Target, a bacterial polymerase nucleotidyl transferase domain-containing protein: MKPSEALIANRVAIRRIVELHRAGNARIFGSVLRGEDTDASDLDILVDPTPQTTLFDIGAIRHELSKLLGVPVDVLTPNALPDTFRAAILDQAQAI

Starting design, an 87-residue minibinder: QKYSEEEVKEILEDALDYFARKGFPAVREALDVLERDGDLERAVRILIRIIEELEEEGEEEELTEILRALLEEVEERFPDAFYFRRQ

Here is the predicted structure of the unmutated complex.
């Protein structure tokens, strides 16, 4: 299954998992945003942490979304984005 | 939330991978042990050693706090990995 198909089928569940782990504003970027994803692609998800968000929360979001969606998921925060591309990704990322 | 030992290992792997990519490669040793050996207790021991070394240097207070918070979450969910600290 392509990540784009898994996303479309599960938008509400994705947002809920992110919120249960103390983060918010779940967005997509990368190949799924561009309509270029394949069966080999990851689902790239961007989340905004709160002051209470821990590294465990970030790991748990990735783990639970991968399990829910049955595709590899990468979860990043704005500060984890590559410096060169951060502004462009933040400008283009699309809300789930 | 209740996680199995295997799930705690996977969550910790994901957290450490994220952290190493933020430019804190010191955690790579612990990540490697999890990825290669699946040895949660040894990974925890390595992370505790890293925290102690950072505290001795008096640098990287934010990193130290982040790692402590991570280990507290792991201990809360899987205290058996921390048994080596009790006699």
């Amino acid at each position: 299954m392509k990540p784009s198909e898994a996303l479309i089928a599960n938008r509400v569940a994705i947002r809920r998992i992110v919120e249960l782990h103390r983060a918010g504003n779940a967005r997509i970027f990368g190949s799924v945003l561009r309509g270029e994803d394949t069966d080999a692609s990851d689902l790239d998800i961007l989340v905004d942490p709160t002051p209470q968000t821990t590294l465990f929360d970030i790991g748990a979001i990735r783990h639970e979304l991968s399990k829910l969606l049955g595709v590899p998921v990468d979860v990043l925060t704005p500060n984890a984005l590559p410096d060169t591309f951060r502004a462009a990704i933040l400008d283009q990322a699309q809300a789930i | 939330q209740k996680y199995s030992e295997e799930e705690v290992k996977e969550i910790l792997e994901d957290a450490l991978d994220y952290f190493a990519r933020k430019g804190f490669p010191a955690v790579r040793e612990a990540l490697d042990v999890l990825e290669r050996d699946g040895d949660l207790e040894r990974a925890v021991r390595i992370l505790i050693r890293i925290i102690e070394e950072l505290e001795e240097e008096g640098e990287e207070e934010e990193l130290t706090e982040i790692l402590r918070a991570l280990l507290e979450e792991v201990e809360e969910r899987f205290p058996d990995a921390f048994y080596f600290r009790r006699q």

The site centers on the target's helical stretch from L55 to K67, flanked by R22, the loop from P51 to T54, and residues from D74 to A80. The binder meets it mainly with helices 1 and 4. All structures and binding effects described here come from prediction, and none has been measured. Each variant is built on and compared with the baseline, the best design up to that point.

## Variant 1: E73N

With E73N, computed binding goes down. In binder helix 4, E73 forms a salt bridge with target R22 and lies against T54 and F56. Asparagine keeps the latter contacts and hydrogen-bonds to T54, but the neutral amide gives up the salt bridge, a likely reason for the drop. The baseline stays.

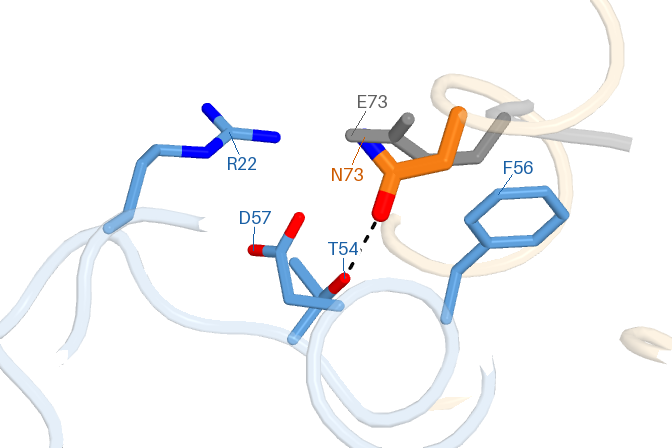
E73N near target R22, T54, F56 and D57, with the old side chain in gray, the new one in orange and target residues in blue. Dashes in these pictures mark polar contacts in a single prediction; the text counts only contacts that most of the models share.

## Variant 2: A15D

A15D underperforms in silico and is dropped. The methyl group of A15, in binder helix 1, rests on target L55. The model cannot place the aspartate variant reliably, perhaps because a carboxylate would have to shed water beside a hydrophobic side chain.

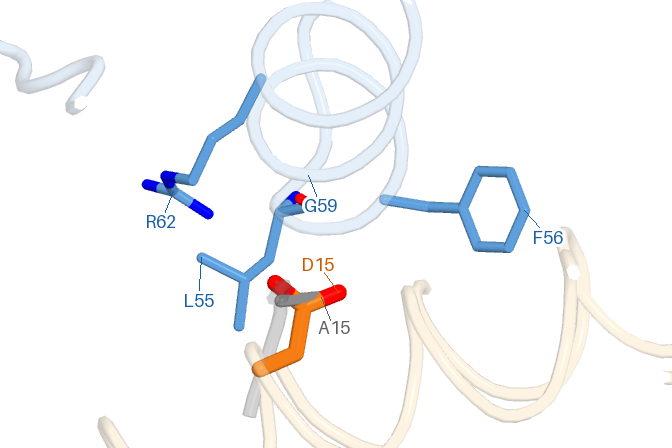
A15D beside target L55, F56, G59 and R62.

## Variant 3: E10S+I66Y

E10S+I66Y comes out behind in the prediction. Binder E10, in helix 1, touches and hydrogen-bonds to target H63, while I66, in helix 4, leans on target L55. The variant's pose is uncertain. Serine may be too short to reach, or tyrosine too bulky to fit, and neither is kept.

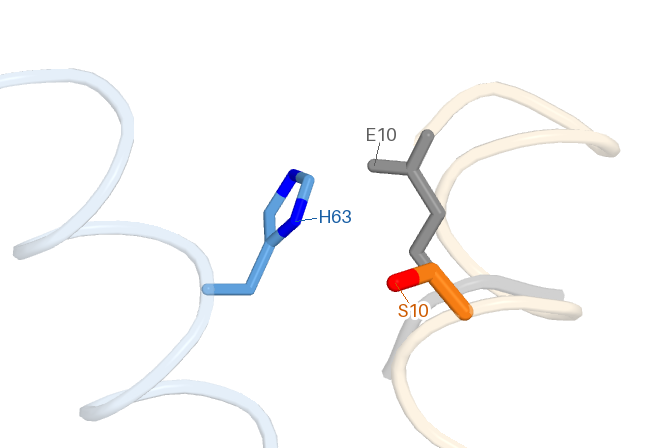
E10S next to target H63.

## Variant 4: D17P+Y18F

D17P+Y18F is far less likely to bind, by the model, and is discarded. In helix 1, binder D17 pairs with target R62, and Y18 covers target L55, I58, L76, T77 and A80, with a hydrogen bond to T77. No dependable pose emerges. The pair removes both the charge and the hydroxyl, and proline probably disrupts the helix, so the loss cannot be pinned on Y18F.

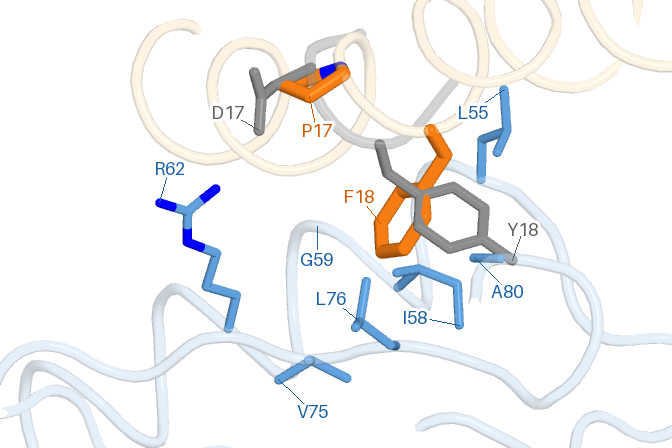
Y18F and D17P, overlaid on the earlier design's pose, with target L55, I58, G59, R62, V75, L76 and A80.

## Variant 5: I11F

I11F sends computed binding sharply down. From helix 1, binder I11 nestles against target F56, G59, A60 and H63, where the small glycine and alanine allow a close approach. Phenylalanine leaves the model without a convincing complex, which suggests that a ring is too large or the wrong shape here. I11 remains.

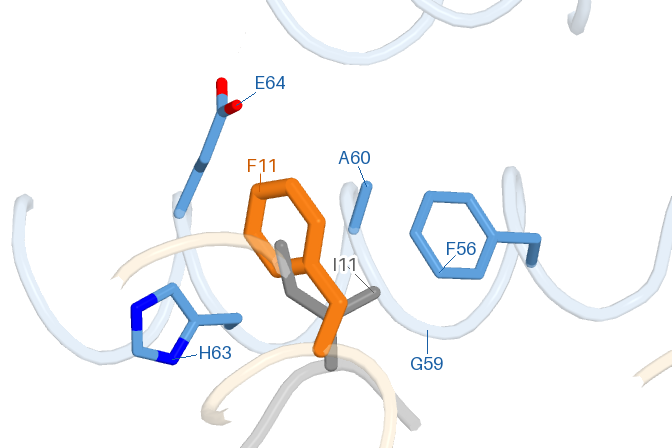
I11F among target F56, G59, A60, H63 and E64.

## Variant 6: D14Q

D14Q comes out far ahead in the prediction and becomes the baseline. Binder D14, in helix 1, sits against target G59 and R62 and forms a salt bridge with the arginine. Glutamine touches the same residues and hydrogen-bonds to R62 instead. A neutral side chain may be easier to bury here, especially as binder D17 already offers R62 a charge partner, though the contacts alone do not explain so large a gain.

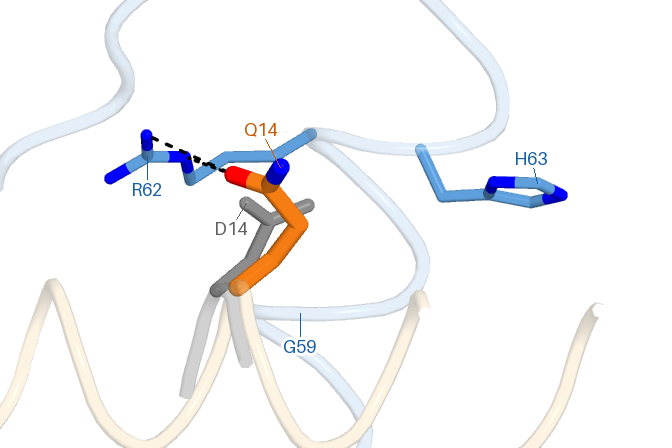
D14Q facing target G59, R62 and H63.

## Variant 7: Y18Q+E73Q+V74M

Y18Q+E73Q+V74M underperforms badly in silico, so the baseline is unchanged. It removes binder Y18's ring from the patch around target L55 and I58, neutralizes the partner of target R22, and lengthens binder V74, which touches target F56 from helix 4. The docking becomes uncertain, and any of the three changes could contribute.

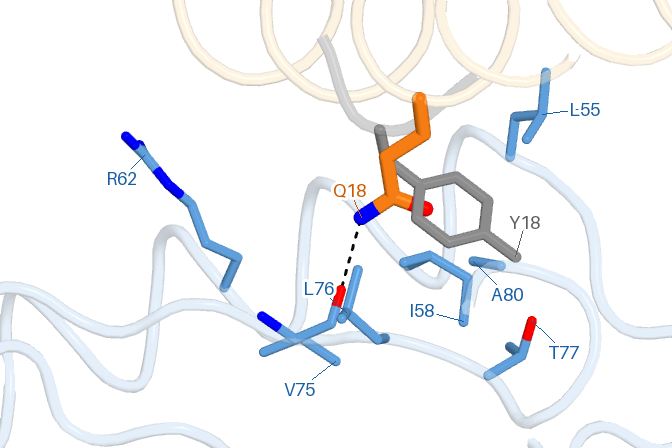
Y18Q with target L55, I58, R62, V75, L76, T77 and A80.

## Variant 8: I11H+L70M

Computed binding falls steeply with I11H+L70M, and both changes are left behind. Binder I11 and L70 each contact target F56, and L70, in helix 4, also meets L55. The variant has no trustworthy pose. As with I11F, a ring at position 11 may fit poorly, but methionine's share of the loss is unknown.

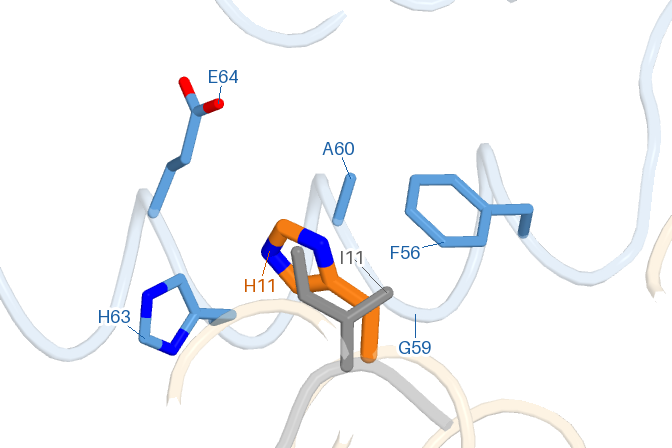
I11H, superimposed on the earlier design's pose, with target F56, G59, A60, H63 and E64.

## Variant 9: A15S+K22L

A15S+K22L outperforms the baseline in silico and replaces it. Binder S15 keeps alanine's contact with target L55 and adds hydrogen bonds to the backbone of L55 and G59. Further along helix 1, K22 touches target A80, whereas leucine touches both N79 and A80. A small hydroxyl with backbone partners and a more hydrophobic edge are both plausible gains, but their effects are not separated.

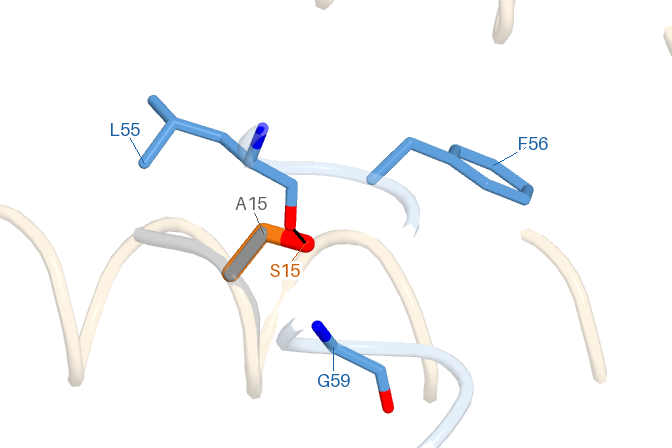
A15S against target L55, F56 and G59.

## Variant 10: K2N

K2N leaves computed binding about level and is not adopted. Neither lysine nor asparagine at this position in the binder's N-terminal loop makes lasting contact with the target.

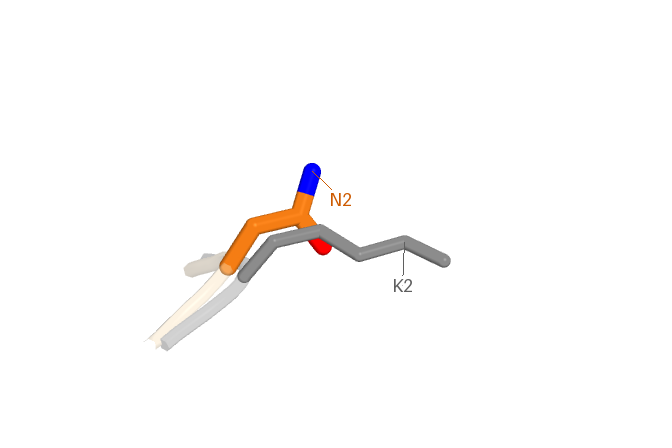
K2N, with no target residue near enough to be drawn.

## Variant 11: S15I+F19N

By the model, S15I+F19N is much less likely to bind, and the baseline holds. Binder S15 and F19 both touch target L55 from helix 1, and the variant cannot be docked with confidence. Isoleucine removes the hydroxyl and may crowd the target backbone, while asparagine puts a polar amide beside the leucine. Either could be responsible.

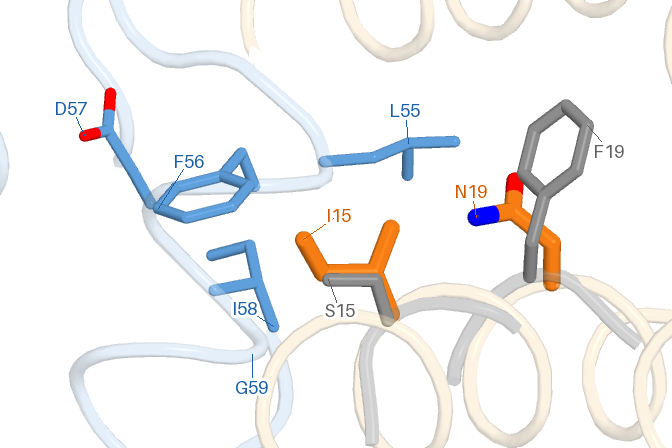
S15I and F19N, laid over the earlier design's pose, with target L55, F56, D57, I58 and G59.

## Variant 12: E73W

E73W comes out far behind in the prediction and is rejected. Binder E73 lies close to the like charge of target D57, yet it bridges to R22, hydrogen-bonds to T54 and touches F56. Tryptophan keeps only the F56 contact, and binder V74 and R77 both lose theirs with that ring. Together with E73N, this suggests that the salt bridge is worth the nearby repulsion, and that added bulk disturbs the neighbors.

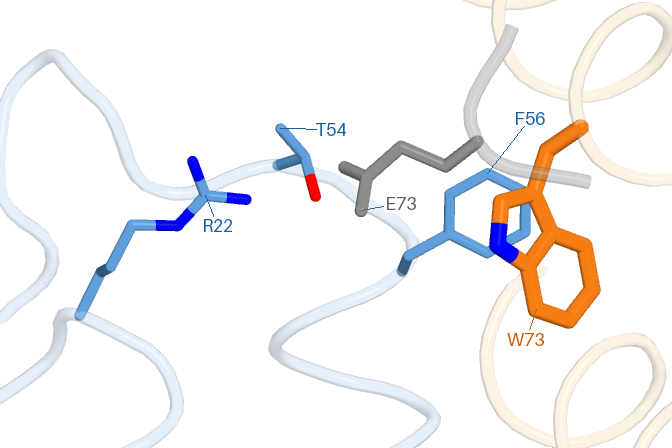
E73W near target R22, T54 and F56.

## Variant 13: Q14F+F19A+R77H

Computed binding goes up with Q14F+F19A+R77H, and all three carry forward. Binder F14 extends glutamine's contacts with target G59 and R62 to include I58 and V75. A19 still touches target L55, and H77, in helix 4, takes over arginine's contact with target F56. Binder D17 loses its salt bridge to R62. The wider nonpolar coverage at position 14 may drive the gain, but it is not tested alone.

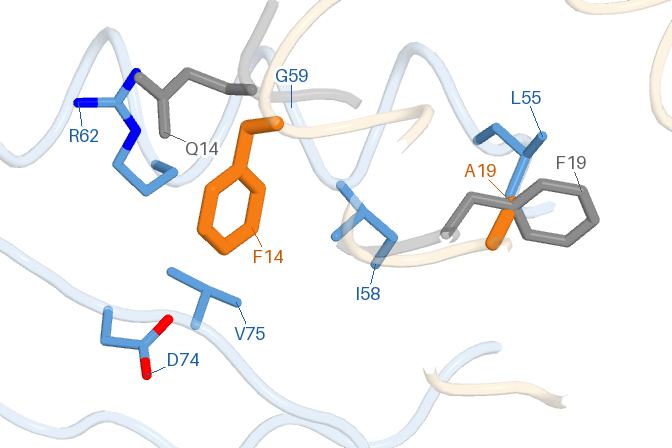
Q14F and F19A with target L55, I58, G59, R62, D74 and V75.

## Variant 14: Y18A+E60G+A69R

Y18A+E60G+A69R is more likely to bind, by the model, and becomes the baseline. Binder A18 only grazes target L55 and I58, giving up tyrosine's broad contact and its hydrogen bond to T77. Binder position 60, in a loop, has no steady target contact before or after. In helix 4, A69 merely brushes target T54, whereas arginine lies against it and hydrogen-bonds to the backbone of P51 and Q52.

Elsewhere, binder F14 trades target I58 and V75 for H63, binder L22 gains target L55 as A19 loses it, and the salt bridge from binder D17 to R62 returns. The new loop contacts may offset the lost tyrosine, which is dispensable in this combination.

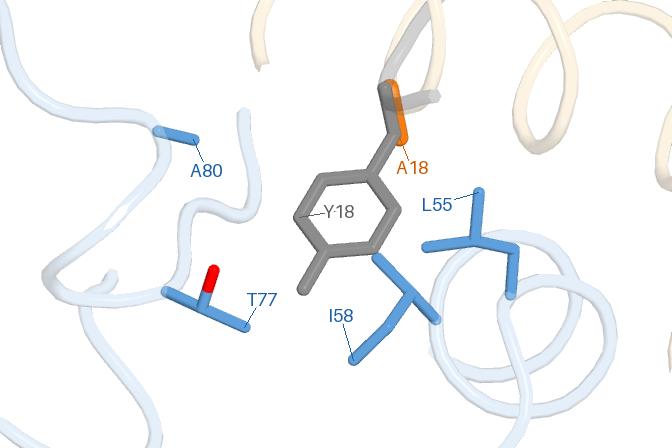
Y18A opposite target L55, I58, T77 and A80.

## Variant 15: I46T+E56R+E72A

I46T+E56R+E72A performs about the same in silico, so the baseline stays. Binder positions 46 and 56, in helix 3, and 72, in helix 4, engage the target in no consistent way with either set of side chains.

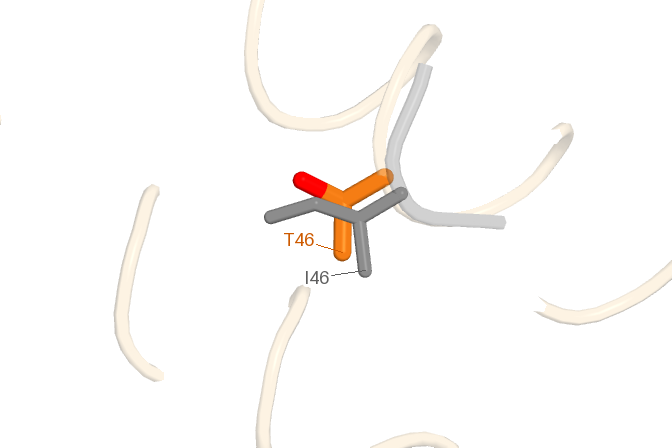
I46T, with no target residue close enough to show.

## Variant 16: D17E

D17E draws roughly even in the prediction and is not kept. Both acids at binder position 17 form a salt bridge with target R62, whose flexible side chain presumably accommodates either length.

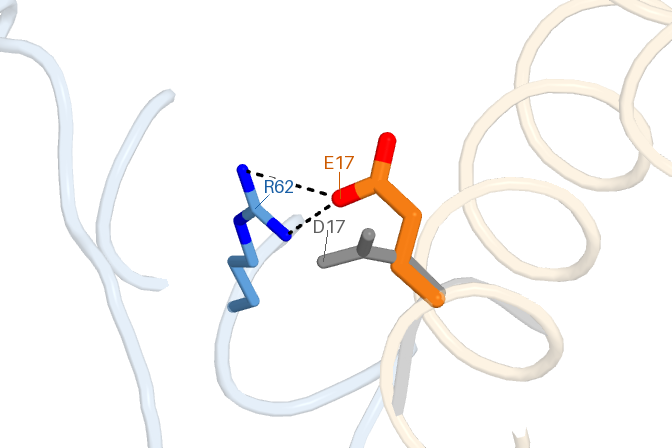
D17E beside target R62.

## What the target wants

The best design is variant 14: QKYSEEEVKEILEFSLDAAARLGFPAVREALDVLERDGDLERAVRILIRIIEELEEEGEGEELTEILRRLLEEVEEHFPDAFYFRRQ

It differs from the start by D14F+A15S+Y18A+F19A+K22L+E60G+A69R+R77H, comes out far ahead of it in the prediction, and has a confidently modelled interface.

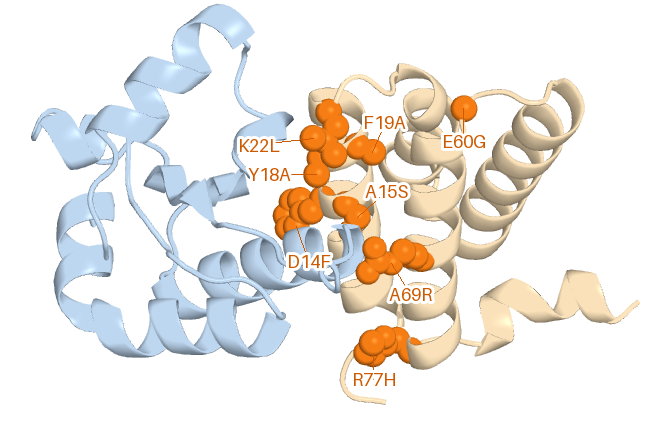
The final complex, with the target in pale blue, the binder in pale orange and side chains that differ from the start as orange spheres.

The predictions favor close, mostly nonpolar packing around target L55, F56 and G59. Binder L22 and I66 cover L55, while Y3, I11, L70, V74 and H77 surround F56. Position 11 does best as isoleucine, and position 15 suits a small, uncharged residue such as serine, which reaches the target backbone. At position 14 the model prefers neutral glutamine to aspartate, and phenylalanine works in combination. Positions 18 and 19 can be alanine in the final context.

Around this core, the favored design offers polar partners: binder E73 for target R22, either acid at 17 for R62, R21 for D74, E7 for K67, E7 and E10 for H63, and R69 for the backbone of P51 and Q52. Of these, E73 has the clearest support from single changes.

The predictions argue against rings at binder position 11, aspartate at 15 and replacing E73. Less firmly, because these come with other changes, they disfavor a bulky residue at 15 and proline within helix 1. Changes confined to positions away from the target make little computed difference.